The target is a TetR family transcriptional regulator from an Acidimicrobiaceae bacterium; proteins of this family typically control genes by binding DNA. The chain considered here may be one domain of it.

Target sequence: MSDPRTDLAADEAPRAADGRVAGRRGQATRQRLLAATRTAIADSPYRDLTVVDISRRADTSPATFYQYFPDVEAAVLALIDELTDAGGRQLRALVTDAAWESGDAAAGLSQGFLAFFAEHGELLRVADLAALEGDDRFRQLRTRLFNGVFLALKDLAHEARAVGAIDASTSPGGIASVLTTMLTQVSSHRRGFESWGVSADELAATMAAVIDATVRGDGRASL

The binder is a minibinder of 63 residues, built mainly from two helices.

Starting binder sequence: MNNDLSKDLEKLQRLFDILFTLFDLDEMTDDEEDKKELRKLIEKTMKEVIETMERIVERNEKN

Co-folded model of the target and the binder:
């Protein structure tokens, strides 16, 4: 089986038999296969996915699938790679575009993360399980997805410390790490919290309160 | 002052690592006796997470 991912993000040219994208028709076919893969993930456990089923969902053949992807895993990786670019920017913007002076920014960030995981949850769960099982490719994509929001939170904590809103001895990197972990993992496991009696609204409110305490500091005292 | 906040944040990080590993293991485990033990650990860990988050919020409200 040849590697269909010779589709090279930079400039390494379209491929037909080895996974290259050959013009508009090739790009459309590749996107139909990815859309079919996304719907298959929503309908079946990841380990039960087959090239035959994905090909039928895309109204094409297994032979055509192999022109773009060597296996189901490669198609799933391509989906996550696409999510990483746009999703990473979307999540970072929840921090950078928010008005932190208003008191609503932390709630918006918390609710935005919950909504992001509600929209992409099946795909993100596949990535998390594959990373847990040791597939480094999924772990690296997950790290890229959240690195932007981590850096934005770190910058926010730096600014709060610089103006004295939080203690000079705190670590902005440490704050960003804890908040990013909280946001990603709570949102990823929302249903687990709900099954133990913690509603999505309670999760959003509690995360927002923790965020305020760590990046606004004196915001509640000054109110 | 913020030394106590930093300690609670570090504790919260460790509790999240434990809790979310337990959630993932519970999902991957088929044996009902093993699931029963995992669920006890999850409940205990969840209570500690909630208590730690509440402590962070309450400390900041009083300061």
């Amino acid at each position: 089986m040849s590697d269909p991912r010779t589709d090279l993000a930079a400039d390494e040219a379209p491929r037909a038999a080895d996974g290259r994208v050959a013009g508009r028709r090739g790009q459309a076919t590749r996107q139909r296969l990815l859309a079919a893969t996304r719907t298959a993930i929503a309908d079946s456990p990841y380990r039960d996915l087959t090239v035959v089923d994905i090909s039928r969902r895309a109204d094409t053949s297994p032979a055509t699938f192999y022109q773009y992807f060597p296996d189901v895993e490669a198609a799933v990786l391509a989906l996550i790679d696409e999510l990483t670019d746009a999703g990473g920017r979307q999540l970072r913007a929840l921090v950078t575009d928010a008005a932190w002076e208003s008191g609503d920014a932390a709630a918006g960030l918390s609710q935005g993360f919950l909504a992001f995981f509600a929209e992409h949850g099946e795909l993100l769960r596949v990535a998390d399980l594959a990373a847990l099982e040791g597939d480094d490719r999924f772990r690296q994509l997950r790290t890229r997805l959240f690195n932007g929001v981590f850096l934005a939170l770190k910058d926010l904590a730096h600014e709060a410390r610089a103006v004295g809103a939080i203690d000079a001895s705190t670590s902005p990197g440490g704050i960003a790490s804890v908040l990013t972990t909280m946001l990603t993992q709570v949102s990823s496991h929302r249903r687990g919290f709900e099954s133990w009696g913690v509603s999505a609204d309670e999760l959003a409110a509690t995360m927002a309160a923790v965020i305020d305490a760590t990046v606004r500091g004196d915001g509640r005292a000054s109110l | 002052m913020n030394n106590d906040l930093s300690k609670d944040l570090e504790k919260l990080q460790r509790l999240f690592d434990i809790l979310f590993t337990l959630f993932d293991l519970d999902e991957m485990t088929d044996d009902e006796e093993d699931k029963k033990e995992l669920r006890k650990l999850i409940e205990k860990t969840m209570k500690e997470v909630i208590e730690t988050m509440e402590r962070i919020v309450e400390r900041n409200e009083k300061n």

All structures and outcomes described here are computed by a structure prediction model, and no experiment has tested them.

The site lies in the C-terminal part of the target. Its helices offer a largely nonpolar surface (I175, V178, M182, V186, F193, W196, A209, V210, A213) with polar residues such as Q185 and H189 among them, and nearby loops add D167, T170 and V198. In the starting model, the binder's helix 1 lays L9, L12, F16, L19, F20 and F23 along this surface, while helix 2 contributes I42, E43, M46, M53, V57 and N60. At the N-terminus, binder N2 hydrogen-bonds to target D167. This design is the first running best.

The first candidate carries L9K+M53F. In the running best, L9 on helix 1 packs against target V178 and T214, and M53 on helix 2 against M182, T206 and V210. The complex formed by the target and the binder bearing L9K+M53F is predicted to be much looser than with the running best, which is retained. Neither new side chain is placed reliably. A likely factor is lysine's charge, which suits a nonpolar patch poorly, though the pair cannot be separated.

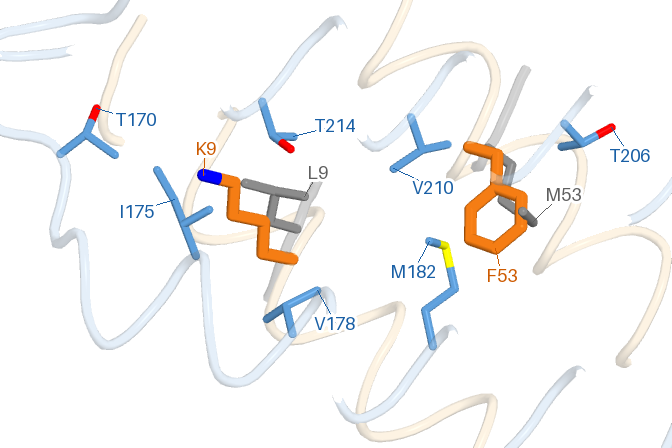
Binder mutations L9K and M53F near target residues V178, M182, T206, V210 and T214, with the old side chains gray, the new ones orange and the target's residues blue. Dashes in these pictures mark polar contacts in a single prediction; the discussion ignores those that don't recur across predictions.

The next candidate is L19W+V57M. Binder L19, on helix 1, rests against target F193; V57, on helix 2, sits against A209 and V210. In the L19W+V57M variant, recognition of the target is predicted to be poorer than in the running best, so neither mutation is kept. The new contacts cannot be read with any confidence. Both replacements are larger than the originals, and may fit less well where the old side chains sat.

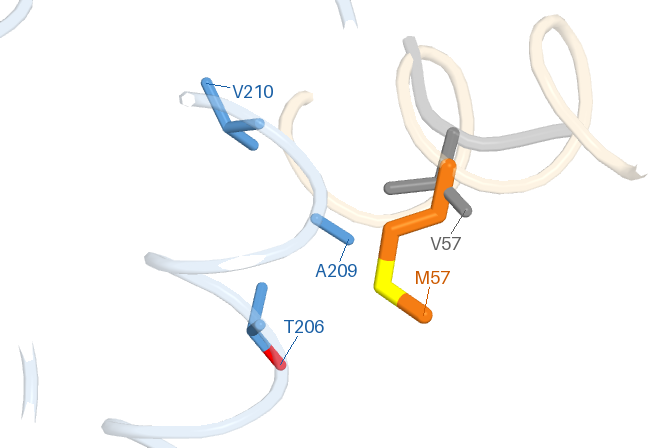
Binder mutation V57M near target residues T206, A209 and V210.

L5I+L9S returns to helix 1. L5 only grazes target T214, while L9 makes the contacts with V178 and T214 already described. If the binder undergoes L5I+L9S, its complex with the target is expected to form less readily, and the running best stays in place. The altered side chains have no dependable position in the model. Serine is smaller and more polar than leucine, so lost nonpolar contact at position 9 is a plausible cause; the part played by L5I is unknown.

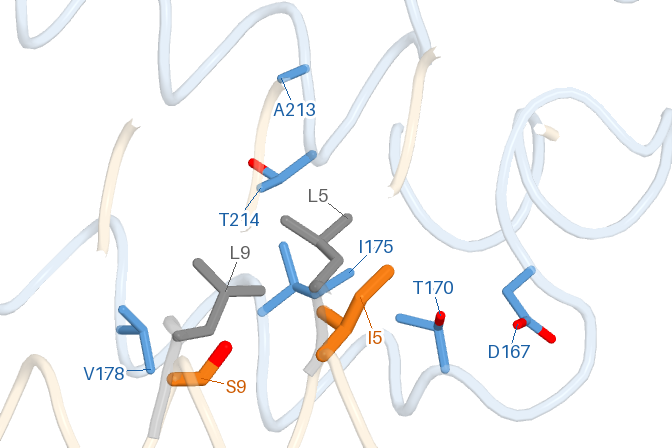
Binder mutations L5I and L9S near target residues T170, I175, V178 and T214.

N60A+E61R alters the end of helix 2. N60 packs against target A213, whereas E61 has no lasting contact with the target. Bearing the N60A+E61R substitution, the binder is predicted to bind the target more strongly, and it becomes the running best. A60 still meets A213, and R61 comes only marginally near L223; elsewhere, binder Q13 lets go of V178. Alanine's small nonpolar side chain probably suits A213, but the gain may owe as much to R61.

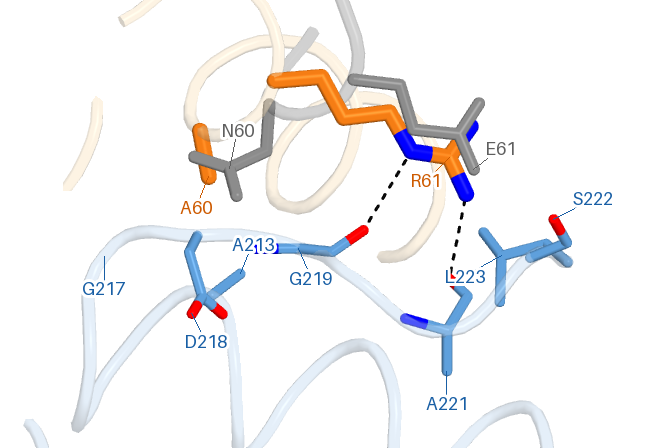
Binder mutations N60A and E61R near target residues A213, G219 and L223.

N2L+S6Y changes the binder's N-terminal end. In the running best, N2 lightly touches target D167 and S169, and S6 lightly touches T170. The complex formed by the target and the binder bearing N2L+S6Y is likely looser than with the running best, by this prediction, and the mutations are dropped. Neither new residue settles into a trustworthy position. Leucine cannot offer D167 the polar side chain that asparagine does, which may contribute.

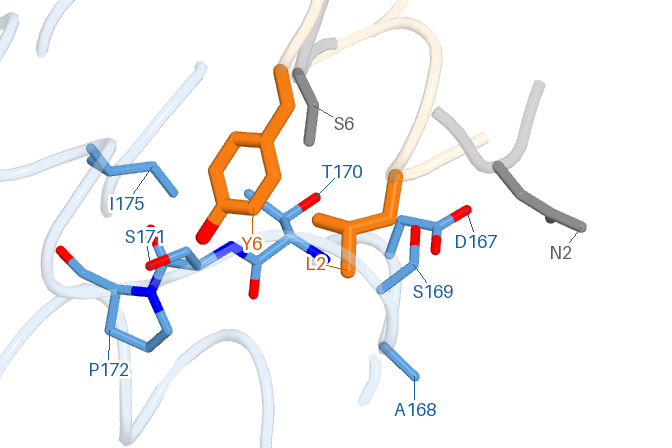
Binder mutations N2L and S6Y near target residues D167, S169 and T170, with the variant laid onto the earlier design's pose.

L5D+L12Q places two polar side chains on helix 1. L5 skims target T170 and T214, and L12 packs against V178. In the L5D+L12Q variant, recognition of the target is predicted to be far poorer than in the running best, which carries on unchanged. The model gives no reliable placement for D5 or Q12. Polar groups facing nonpolar V178 and its surroundings are a likely cost, though the two cannot be weighed separately.

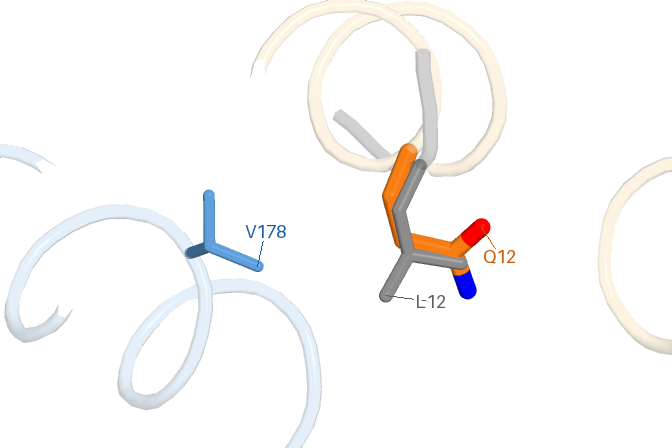
Binder mutation L12Q beside target residue V178.

N3S+F20W pairs a loop change with one on helix 1. N3 has no lasting contact with the target; F20 packs against target Q185 and H189. If the binder undergoes N3S+F20W, its complex with the target is expected to form more readily, and both mutations are carried forward. S3 now brushes D167, while W20 keeps Q185, leaves H189 and reaches D128 and L132. Binder M53 also gains M207. Tryptophan's larger aromatic surface may account for the wider reach, but S3 could share the credit.

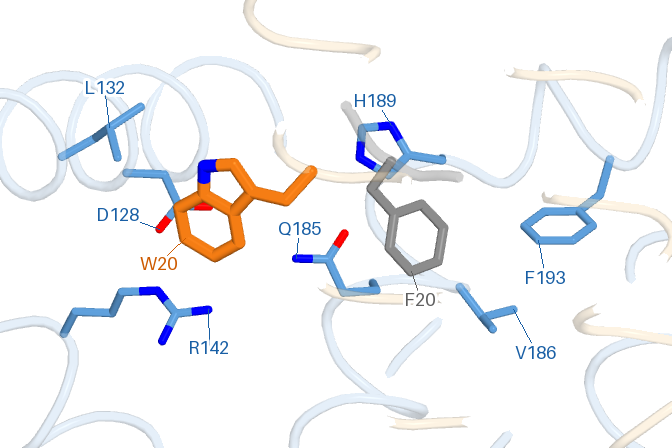
Binder mutation F20W near target residues D128, L132, Q185 and H189.

F23L+E43Q touches both helices. F23 lies against target H189, and E43 against W196. Bearing the F23L+E43Q substitution, the binder is predicted to bind the target with essentially unchanged strength, and the running best is left as it was. L23 still covers H189, while Q43 has only a slight hold on W196. Leucine remains a sizeable nonpolar residue, which probably explains why its contact survives.

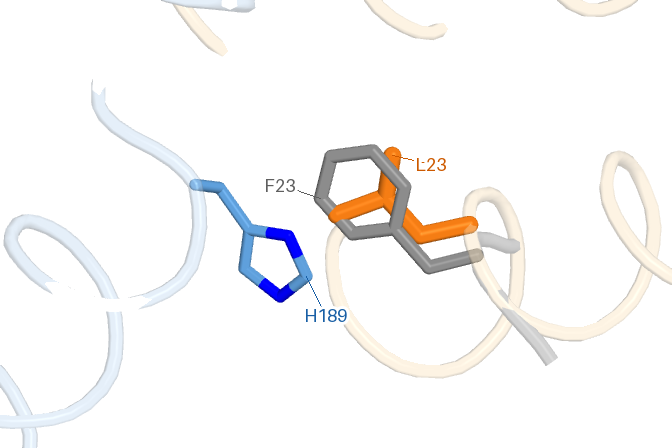
Binder mutation F23L beside target residue H189.

I50V+N63L lies on helix 2 and the C-terminal tail. I50 packs against target F193; N63 reaches nothing on the target. The complex formed by the target and the binder bearing I50V+N63L is predicted to be looser than with the running best, so the earlier residues remain. V50 still meets F193, and L63 is as detached as N63 was. Valine is smaller than isoleucine and may fill the space less fully, although the listed contacts do not show a loss.

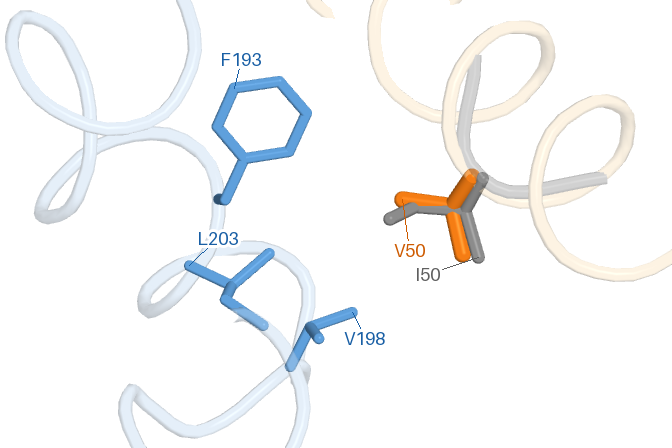
Binder mutation I50V near target residues F193, V198 and L203.

N2A+E43V comes next. N2 packs against target D167, and E43 against W196. In the N2A+E43V variant, recognition of the target is predicted to be poorer than in the running best, which is kept. A2 loses D167 altogether, V43 stays on W196, and binder W20 gives up D128. Alanine lacks asparagine's polar group, so the lost partnership with D167 is a reasonable suspect.

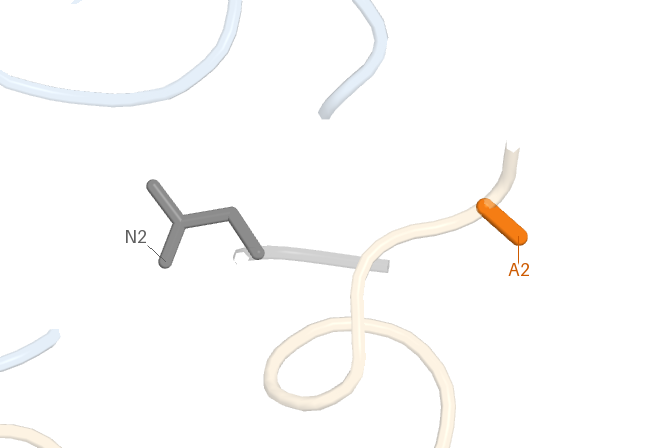
Binder mutation N2A, with the old binder laid onto the new pose; no target residue is close enough to be drawn.

L12Q+I42L tests glutamine at position 12 again, with a different partner. L12 packs against target V178, and I42 makes slight contact with W196. If the binder undergoes L12Q+I42L, its complex with the target is expected to form far less readily, and the change is not adopted. Neither replacement is confidently positioned. Leucine for isoleucine is a mild swap, so glutamine's polarity beside V178 is the likelier problem.

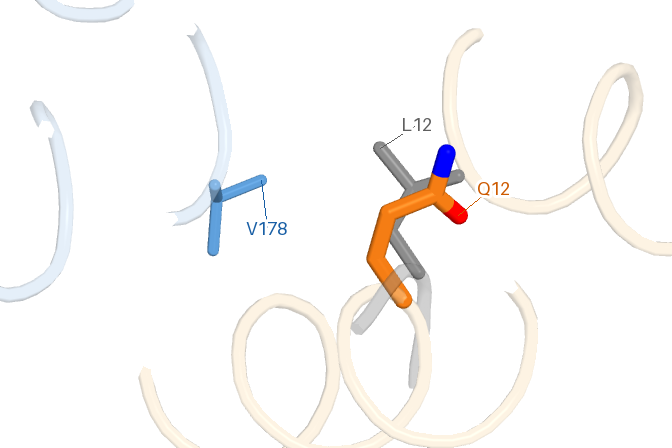
Binder mutation L12Q beside target residue V178, here made together with I42L.

I56F+N63L is another helix 2 and tail pair. I56 just reaches target V210, A213 and T214, while N63 touches nothing. Bearing the I56F+N63L substitution, the binder is predicted to bind the target much less strongly, and the running best holds. Yet F56 packs firmly against V210, A213 and T214, and binder I50 gains V198. Against that, L12 loses V178 and A60 loses A213. The bulk of phenylalanine may disturb these neighbors; the local contacts alone do not explain the result.

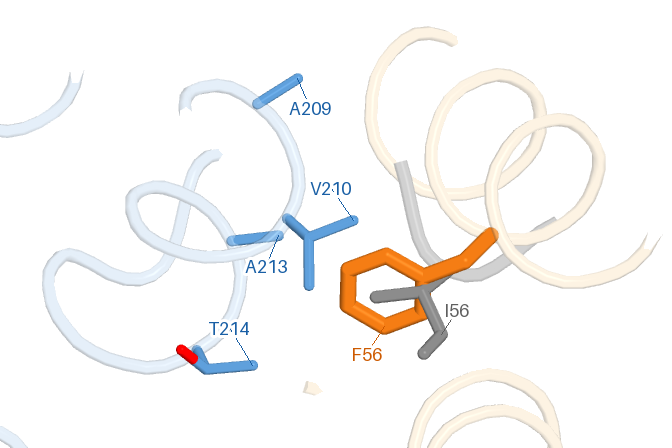
Binder mutation I56F near target residues A209, V210, A213 and T214.

In L5N+K44L, L5 begins with a faint contact to target T214, and K44 with none. The complex formed by the target and the binder bearing L5N+K44L is likely looser than with the running best, according to the prediction, and L5 and K44 are restored. N5 loses its touch on T214, and L44 remains free of the target. Asparagine's polarity may suit position 5 poorly, but so little contact is at stake that the cause stays open.

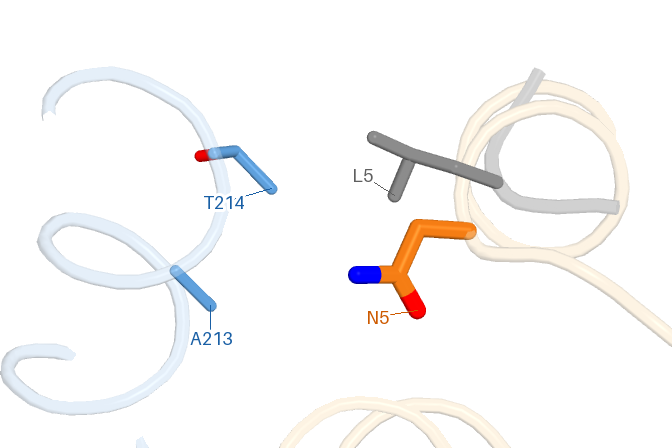
Binder mutation L5N near target residues A213 and T214.

F16D+M46I reaches the middle of the interface. F16 packs against target T181, M182, Q185 and V186, and M46 against G192, F193 and W196. In the F16D+M46I variant, recognition of the target is predicted to be far poorer than in the running best, which survives intact. Neither D16 nor I46 has a dependable pose. Aspartate swaps a large aromatic ring for a small charged group next to M182 and V186, a probable major cost, though M46I may add to it.

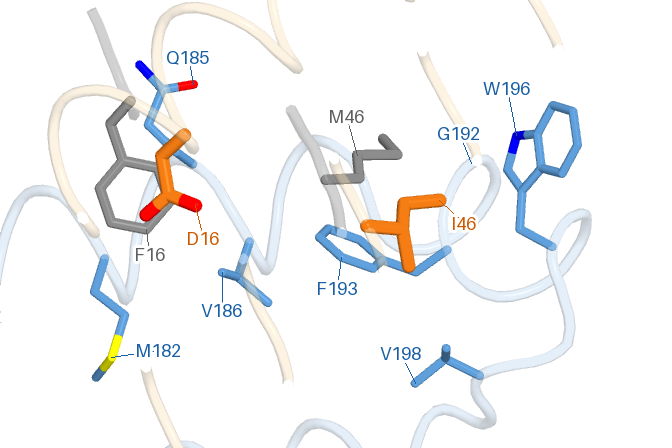
Binder mutations F16D and M46I near target residues M182, V186, G192, F193 and W196.

N2D+W20F restores phenylalanine at position 20. N2 packs against target D167, and W20 against D128, L132 and Q185. If the binder undergoes N2D+W20F, its complex with the target is expected to form less readily, so N2 and W20 stay. D2 has no lasting contact, while F20 returns to Q185 and H189. Like charges repel, which may keep D2 away from D167; whether W20F also costs anything is unresolved.

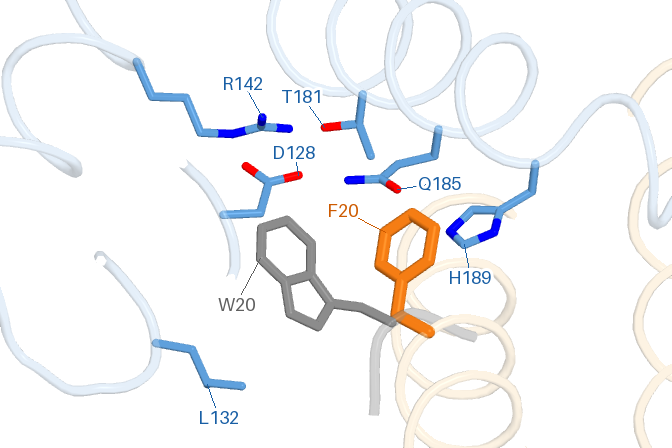
Binder mutation W20F near target residues D128, L132, Q185 and H189.

W20F+I50F makes the same change at position 20 with a new partner. W20 still packs against target D128, L132 and Q185, and I50 against F193. Bearing the W20F+I50F substitution, the binder is predicted to bind the target more strongly, and it takes over as the running best. F20 now meets Q185, V186, H189 and F193, and F50 meets F193, V198 and T206. Binder F23 gains F193, D24 a hydrogen bond to H189, and R39 contact with W196; F16 gives up Q185 and V186, and M46 gives up G192. Added aromatic surface at position 50 is a likely help, but the pair shares the credit.

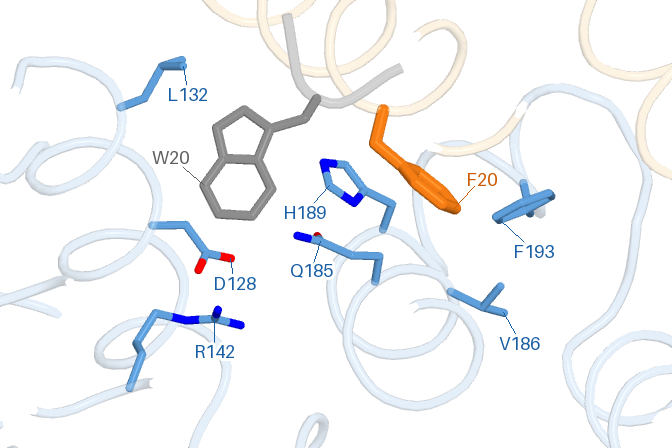
Binder mutation W20F, here made together with I50F, near target residues D128, L132, Q185, V186, H189 and F193.

D26E+E43K changes two acidic residues. D26 is clear of the target, and E43 packs against target W196. The complex formed by the target and the binder bearing D26E+E43K is predicted to be tighter than with the running best, and this candidate replaces it. E26 is still clear of the target, and K43 still lies on W196. A positive charge can interact favorably with an aromatic ring, which may favor lysine here; D26E keeps the charge, but its share is not isolated.

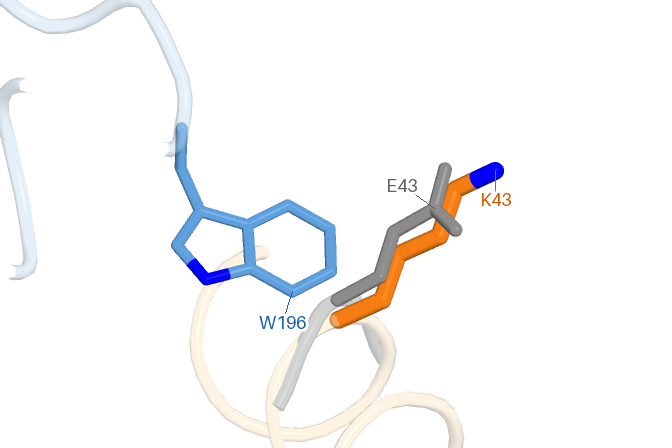
Binder mutation E43K beside target residue W196.

This last candidate is the overall best, predicted to bind far more strongly than the starting design. It differs from the start by N3S, D26E, E43K, I50F, N60A and E61R; position 20 is phenylalanine again.

Final binder sequence: MNSDLSKDLEKLQRLFDILFTLFDLEEMTDDEEDKKELRKLIKKTMKEVFETMERIVERARKN

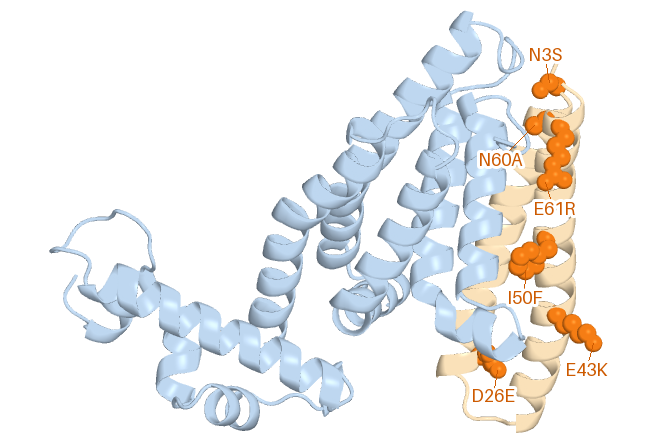
The whole final complex, with the target pale blue, the binder pale orange and the side chains that differ from the start shown as orange spheres.

The predictions favor a binder that covers this site with two nonpolar helix faces. On helix 1, positions 9, 12 and 16 call for nonpolar side chains, leucine at the first two and phenylalanine at the third, against target I175, V178, T181 and M182. Every polar or charged replacement there belongs to a weaker candidate, and glutamine at position 12 fails with two different partners. Position 5 also appears best left as leucine, though its contacts are slight. Position 20 wants an aromatic residue; the pairs do not settle whether phenylalanine or tryptophan is better. Position 23 accepts phenylalanine or, apparently, leucine over H189.

On helix 2, M46, M53 and V57 hold nonpolar ground in the final model, and their replacements appear only in weaker pairs. Position 50 seems to reward a large aromatic side chain near F193 and V198, while position 56 seems to resist one. Position 43 rests on W196 and may prefer lysine, and a small alanine suits position 60 beside A213. At the N-terminus, asparagine at position 2 looks worth keeping near D167, since leucine, alanine and aspartate all accompany weaker predictions. What to avoid, then, is polarity or charge against the V178 and M182 surface, added bulk where the helices already fit, and trust in a new contact by itself: I56F gains contacts and still fares far worse.